# Fitting a helical minibinder to a CcdB family protein

The site on this CcdB family protein from Jannaschia posed a mixed chemical problem. Leucines and isoleucines offered greasy surface to cover, but they lay among polar and charged groups that would need new partners wherever a binder displaced water. All structures and effects on binding described here were computed, and none was tested by experiment.

Target sequence: MTDRPRQWHIHRNLVSGGLILVIQSDLLDEIGSRLVVPVYKRSIAPNAAKLLSPVVMRGDEVFVAFPLHAAAIRTSEIGPFVASAEDARDDVTRALDLILSGV

Starting minibinder: SAEYFYSLSASLALSIYRFAKKMIEAGNPHYKKIIQILKEFQESQIDIVEDFRQKVKNGELDEDELEELEQEVAQQMESTYEEALAKLEELAQ

Backbone model:
Amino acid sequence: MTDRPRQWHIHRNLVSGGLILVIQSDLLDEIGSRLVVPVYKRSIAPNAAKLLSPVVMRGDEVFVAFPLHAAAIRTSEIGPFVASAEDARDDVTRALDLILSGV
Amino acid sequence: SAEYFYSLSASLALSIYRFAKKMIEAGNPHYKKIIQILKEFQESQIDIVEDFRQKVKNGELDEDELEELEQEVAQQMESTYEEALAKLEELAQ
């Protein structure tokens, strides 16, 4: 029994080995793909304005989501759960809104 | 580059998903049809980008060939978006 990936959860990407944040609404969980954004260590993340690279996970290192590299991937490519980024939902949503509307 | 097309794909998906989500939240009676339209849209977008990556990886494309491929890819992505949006708009009436 495979649990469906949930919005605002960070998972391992089975193809790239990197981290991904699910941004797709759980209302659309019957679709066999998920909109995701990559999650990078801030020290190696591509340059972008801070509003476009919100912090989504903290520990010994700081991790940021990078919505400019958002992509859709098949659910078969989504690996183990890593963490919940629910606390960052407003910051990530703001970044996505900026990409869509430019305001 | 492939990063550009991932960004374009994500922007189109975010737009059409927000439209579809609003329709569902407003009680649109066509939930299953809305989901099917989105499934077909996303599968098309994924296939287009994966095909682009394979052509670049496997081919020795010169600058002109790559530019032509990139224009073709952008057109395919926009066309599938417009088709999906038109289908959703019919269900919104």

The binder met the site with two helices. Each design was compared with the reference, the best design up to that point, and every edit was made in the binder.

## The start of helix 1

The first design combined Y6L and A10M. Y6 had only grazed target A70, and A10 had rested against that same residue. The pair ranked far better and became the reference. L6 lay against target H69, while M10 reached L68 and I99 as well as A70. Elsewhere, binder Y17 gained a hydrogen bond to the target's S25 backbone and binder Q42 bonded to target Q24 and S33, although binder Y31 lost its bond to the target's L27 backbone. Methionine plausibly filled hydrophobic space beyond alanine's reach, but the two edits shared the result.

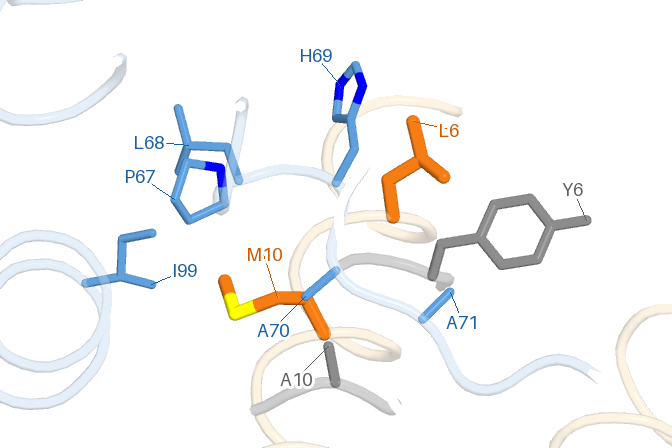
Y6L and A10M near target H69, A70 and I99, with old side chains gray, new ones orange and target residues blue. These views use one predicted model apiece and draw its polar contacts as dashes; the text counts only contacts that most of the models share.

## The face of helix 2

Q42N shortened the glutamine that bonded to target Q24 and S33 and leaned on A72. It ranked far worse, and the binder could no longer be placed reliably. Asparagine keeps the amide but has one less methylene, so it probably could not span the gap.

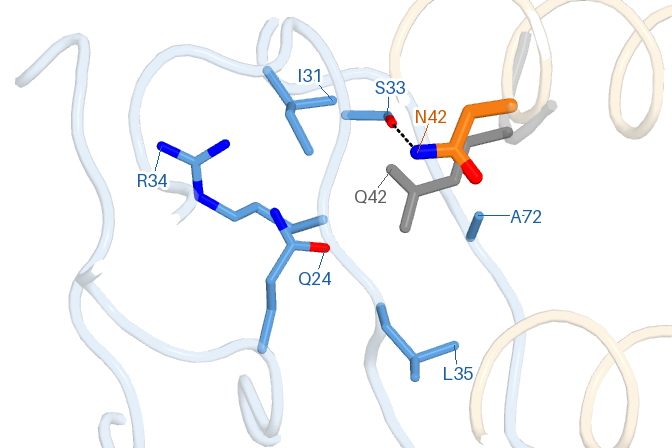
Q42N beside target Q24, S33 and A72.

K39T replaced a lysine that lay against target I31. This design ranked worse. Threonine only skimmed target I31 and G32, and the hydrogen bonds gained by binder Y17 and Q42 disappeared. The lysine's long hydrocarbon stem may have covered I31 in a way that a short, branched residue could not.

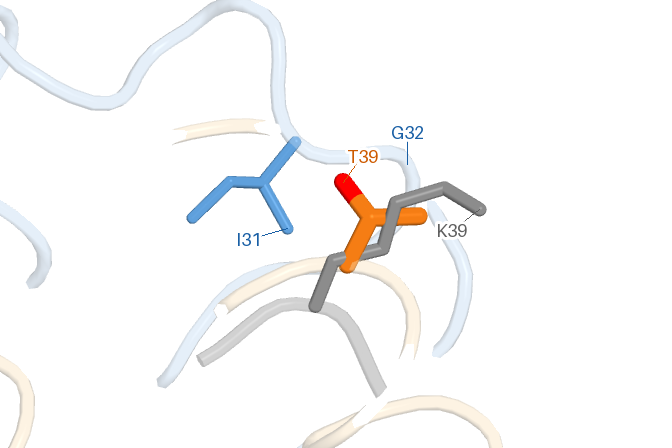
K39T beside target I31 and G32.

I35A and K39R came together, changing the contact of I35 with target L28 and E30 and that of K39 with target I31. The ranking was far worse, with no dependable binding arrangement. Alanine would leave L28 less covered, but the arginine's part in the loss could not be separated.

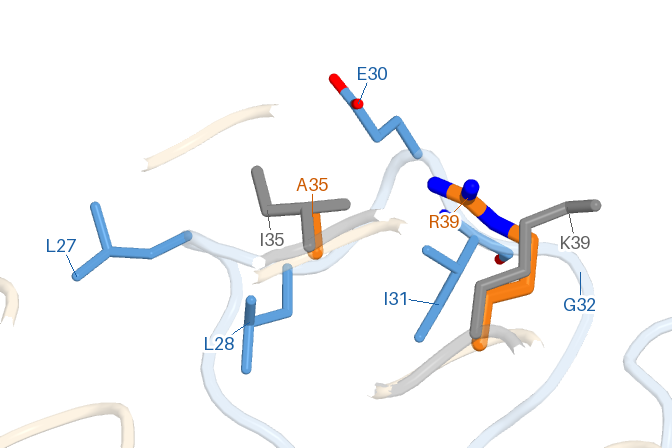
I35A and K39R, overlaid on the reference pose, near target L28, E30 and I31.

D47T removed an aspartate that formed a salt bridge with target R74. It ranked far worse. T47 made no lasting contact, and although binder E43 took up a bridge to R74, binder M10 lost target I99 and both Y17 and Q42 lost hydrogen bonding. An acid at position 47 appeared to help seat the whole binder.

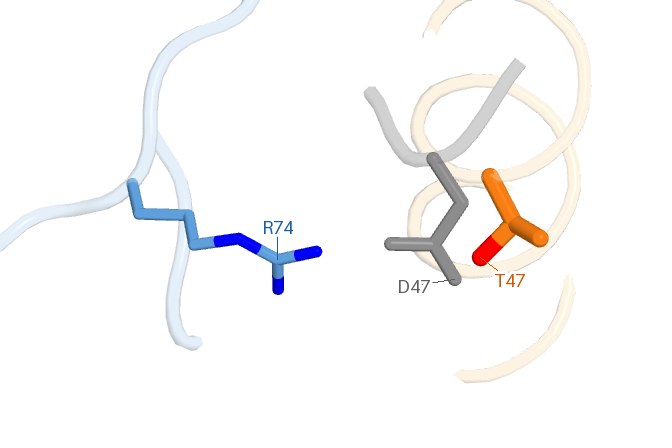
D47T beside target R74.

## Around target L28

I24V trimmed a helix 1 residue that just brushed target L28. The design ranked better, and V24 was carried forward. Valine brushed L28 just as lightly, so the contacts did not explain the gain.

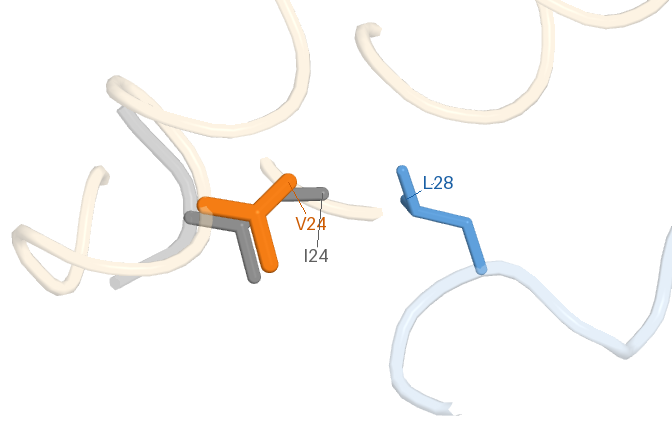
I24V beside target L28.

I35K and L38I altered neighboring turns of helix 2, where I35 met target L28 and E30, and L38 met target L28 and I31. Together they ranked far worse and left the binder's position uncertain. A charge beside this hydrophobic patch, or branching closer to the backbone at position 38, could have spoiled the fit.

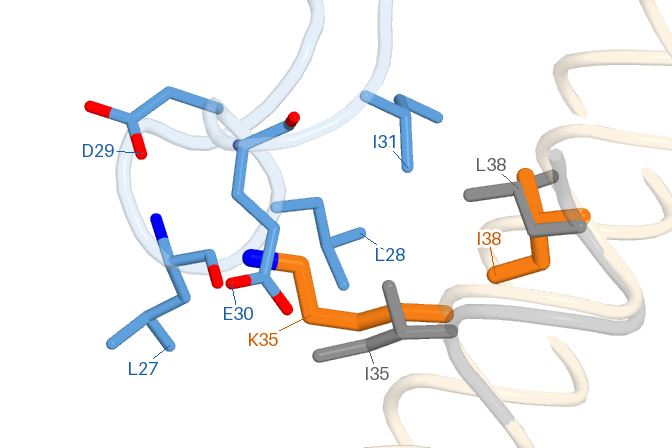
I35K and L38I, overlaid on the reference pose, near target L28, E30 and I31.

## The middle of helix 1

M10K exchanged the methionine that contacted target L68, A70 and I99 for a similarly long but charged residue. The result was a far worse ranking. Lysine only skirted target L68, H69 and A70 and no longer reached I99. Length alone seemed insufficient, probably because an ammonium group is costly to bury among hydrocarbons.

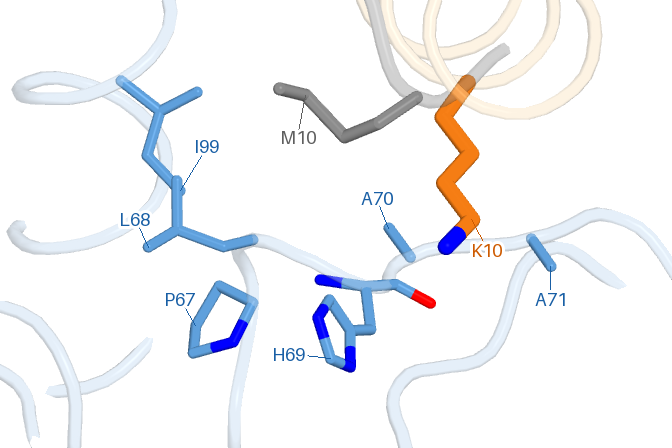
M10K near target L68, A70 and I99.

Y17E replaced a tyrosine that hydrogen-bonded to the backbone of target I23 and S25 and lay against Q24, L28 and L35. It ranked far worse. Glutamate kept the S25 bond and the contacts with Q24 and L28, but lost I23 and L35. Binder M10 and L14 also slipped from target L68 and A70, respectively. In this model, the loss may have reflected looser packing along the helix.

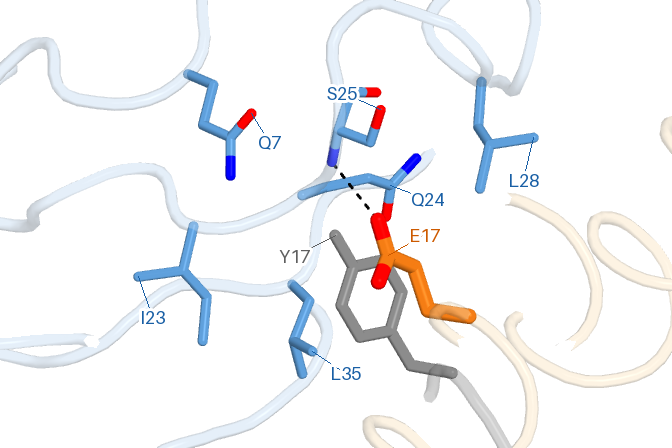
Y17E among target I23, Q24, S25, L28 and L35.

L14E was paired with E25H. L14 had nestled against target A70, L96 and L100, whereas E25 had scarcely reached target L27. This design ranked far worse and yielded no trustworthy pose. A carboxylate among leucines was the likelier cause, though neither edit was tried alone.

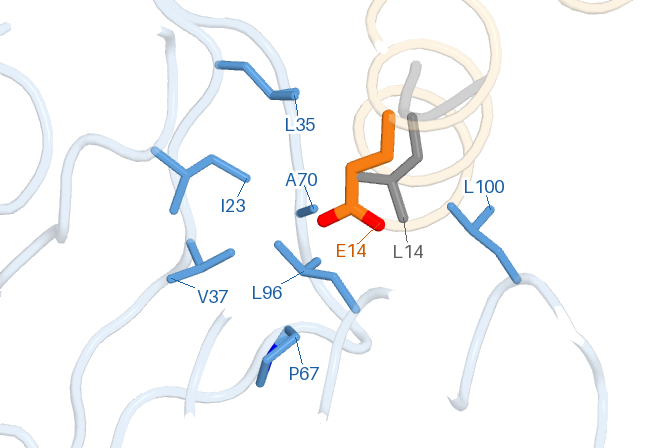
L14E, overlaid on the reference pose, near target A70, L96 and L100.

## The edge near target A71 and A72

V49K changed a helix 2 valine that had no consistent contact with the target. It ranked better and joined the reference. The lysine made only glancing contact with target A71 and A72. Its length and affinity for water may have suited this rim position, but such light contacts explained little.

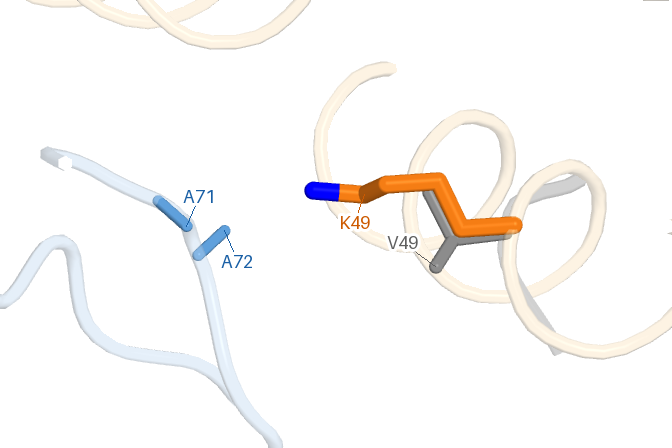
V49K beside target A71 and A72.

## The central contacts of both helices

M10A and Y17L reduced the side chains that met target L68, A70 and I99 (M10) and target I23, Q24, S25, L28 and L35 (Y17). The combination ranked worse. A10 touched only A70, and L17 kept Q24 and L35 but made no backbone hydrogen bonds. Either the lost hydrophobic coverage or the lost bonds could have been responsible.

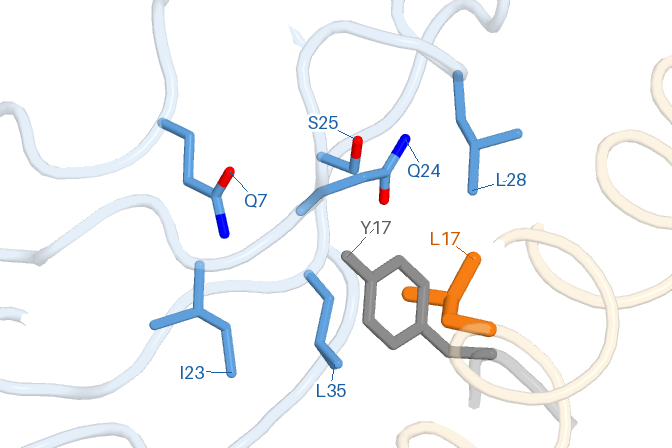
Y17L near target Q24, S25, L28 and L35.

L14I and K21A changed the leucine against target A70, L96 and L100 and a lysine resting on target S25. They ranked far worse. I14 met target I23 and L100, and A21 met target L28. Binder Y17 lost its backbone hydrogen bonds and M10 lost target I99, suggesting that helix 1 had shifted.

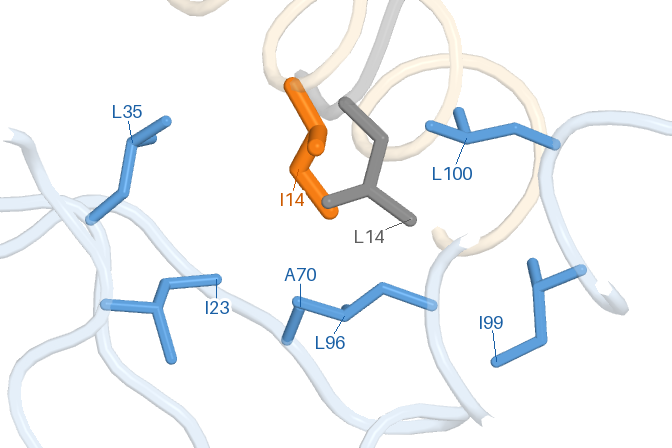
L14I near target I23, A70, L96 and L100.

Q42N was tried again, now with V24 and K49 present, at the glutamine bonded to target Q24 and S33. Once more it ranked far worse, and no convincing placement emerged. The repeat strengthened the inference that this amide needed glutamine's reach.

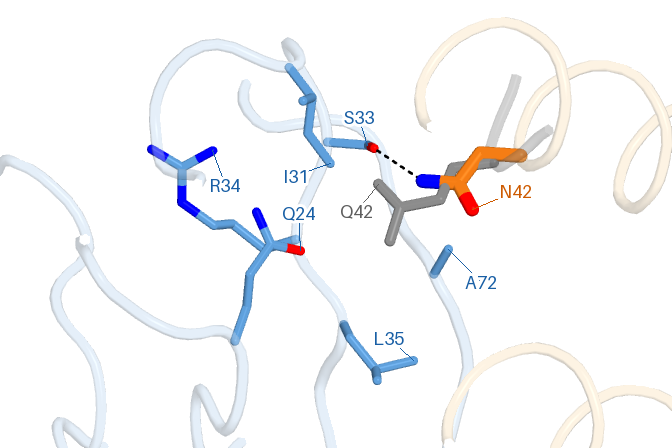
Q42N near target Q24, S33 and A72.

Y17E was also repeated, removing the ring that sat against target Q24, L28 and L35 and bonded to the I23 and S25 backbone. This time it ranked about the same, and the reference stayed. Glutamate retained the S25 bond and all of that packing, including L35, while binder M10 and L14 kept their partners. The background differed only by V49K, which offered no clear explanation. Glutamate could apparently stand in for tyrosine, but not dependably.

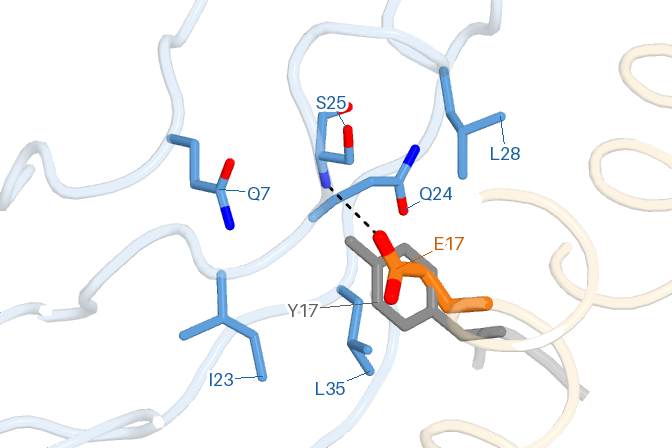
Y17E near target I23, Q24, S25, L28 and L35.

Y17D put a shorter acid in place of the same tyrosine, with its backbone bonds and nearby leucine contacts. It ranked far worse. Aspartate bonded to target Q24 and touched L35, but missed L28 and the backbone of I23 and S25. It was probably too short to bridge the polar and greasy parts of this spot.

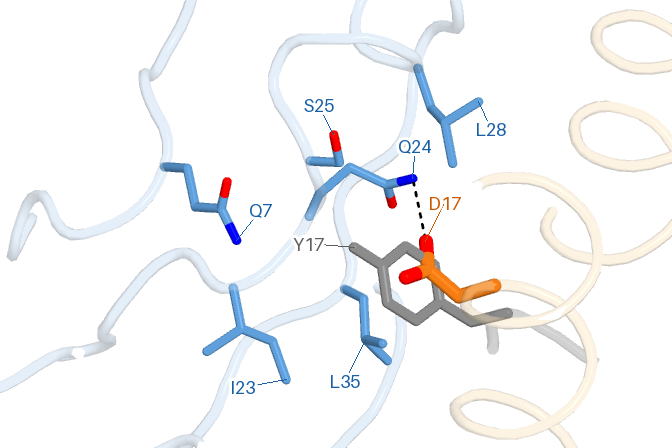
Y17D near target Q24, S25, L28 and L35.

L14I alone reshaped the side chain facing target A70, L96 and L100. The ranking was essentially unchanged, and L14 was retained. Isoleucine kept A70 and L100 while losing L96, so another hydrophobic shape seemed acceptable. This pointed to K21A, alone or in combination, as the source of the earlier pair's loss.

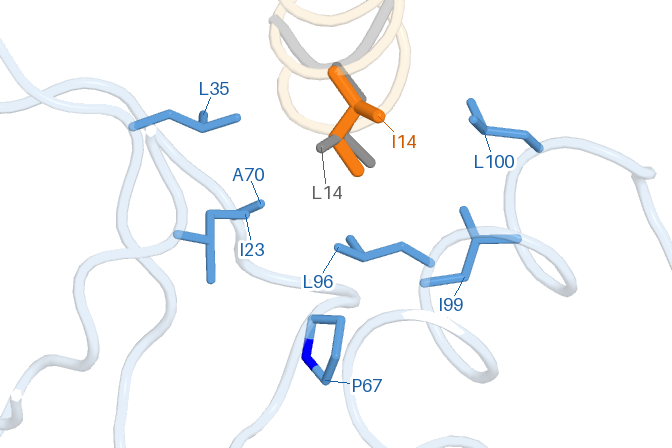
L14I near target A70, L96 and L100.

## What the target favors

The best design carried Y6L, A10M, I24V and V49K. It ranked far better than the start, and its interface was predicted with confidence.

Final sequence: SAEYFLSLSMSLALSIYRFAKKMVEAGNPHYKKIIQILKEFQESQIDIKEDFRQKVKNGELDEDELEELEQEVAQQMESTYEEALAKLEELAQ

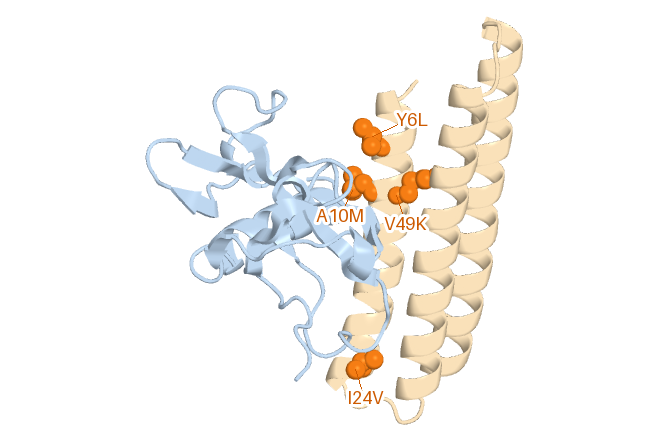
The whole final complex, with the target pale blue, the binder pale orange and side chains that differ from the start as orange spheres.

On helix 1, the predictions favored a hydrophobic stripe: leucine at 6 against target H69, methionine at 10 reaching target L68 and I99, and leucine or isoleucine at 14 against target L100. Tyrosine was the most dependable choice at 17, combining packing with bonds to the target backbone. Binder K21 seemed worth keeping, and binder R18 retained its salt bridge to target D97, though it was never varied.

On helix 2, they favored keeping I35, L38 and K39 over the target's L28–I31 loop, although only position 39 was edited alone. They also favored glutamine at 42 for target Q24 and S33, and aspartate at 47 for target R74, which binder I46 and E50 also contacted. At the margins, valine at 24 and lysine at 49 were preferred for less evident reasons.

The predictions argued against putting charge into the hydrophobic patches, removing the acid at 47, or using short side chains at 17, 39 and 42, where reach appeared to matter.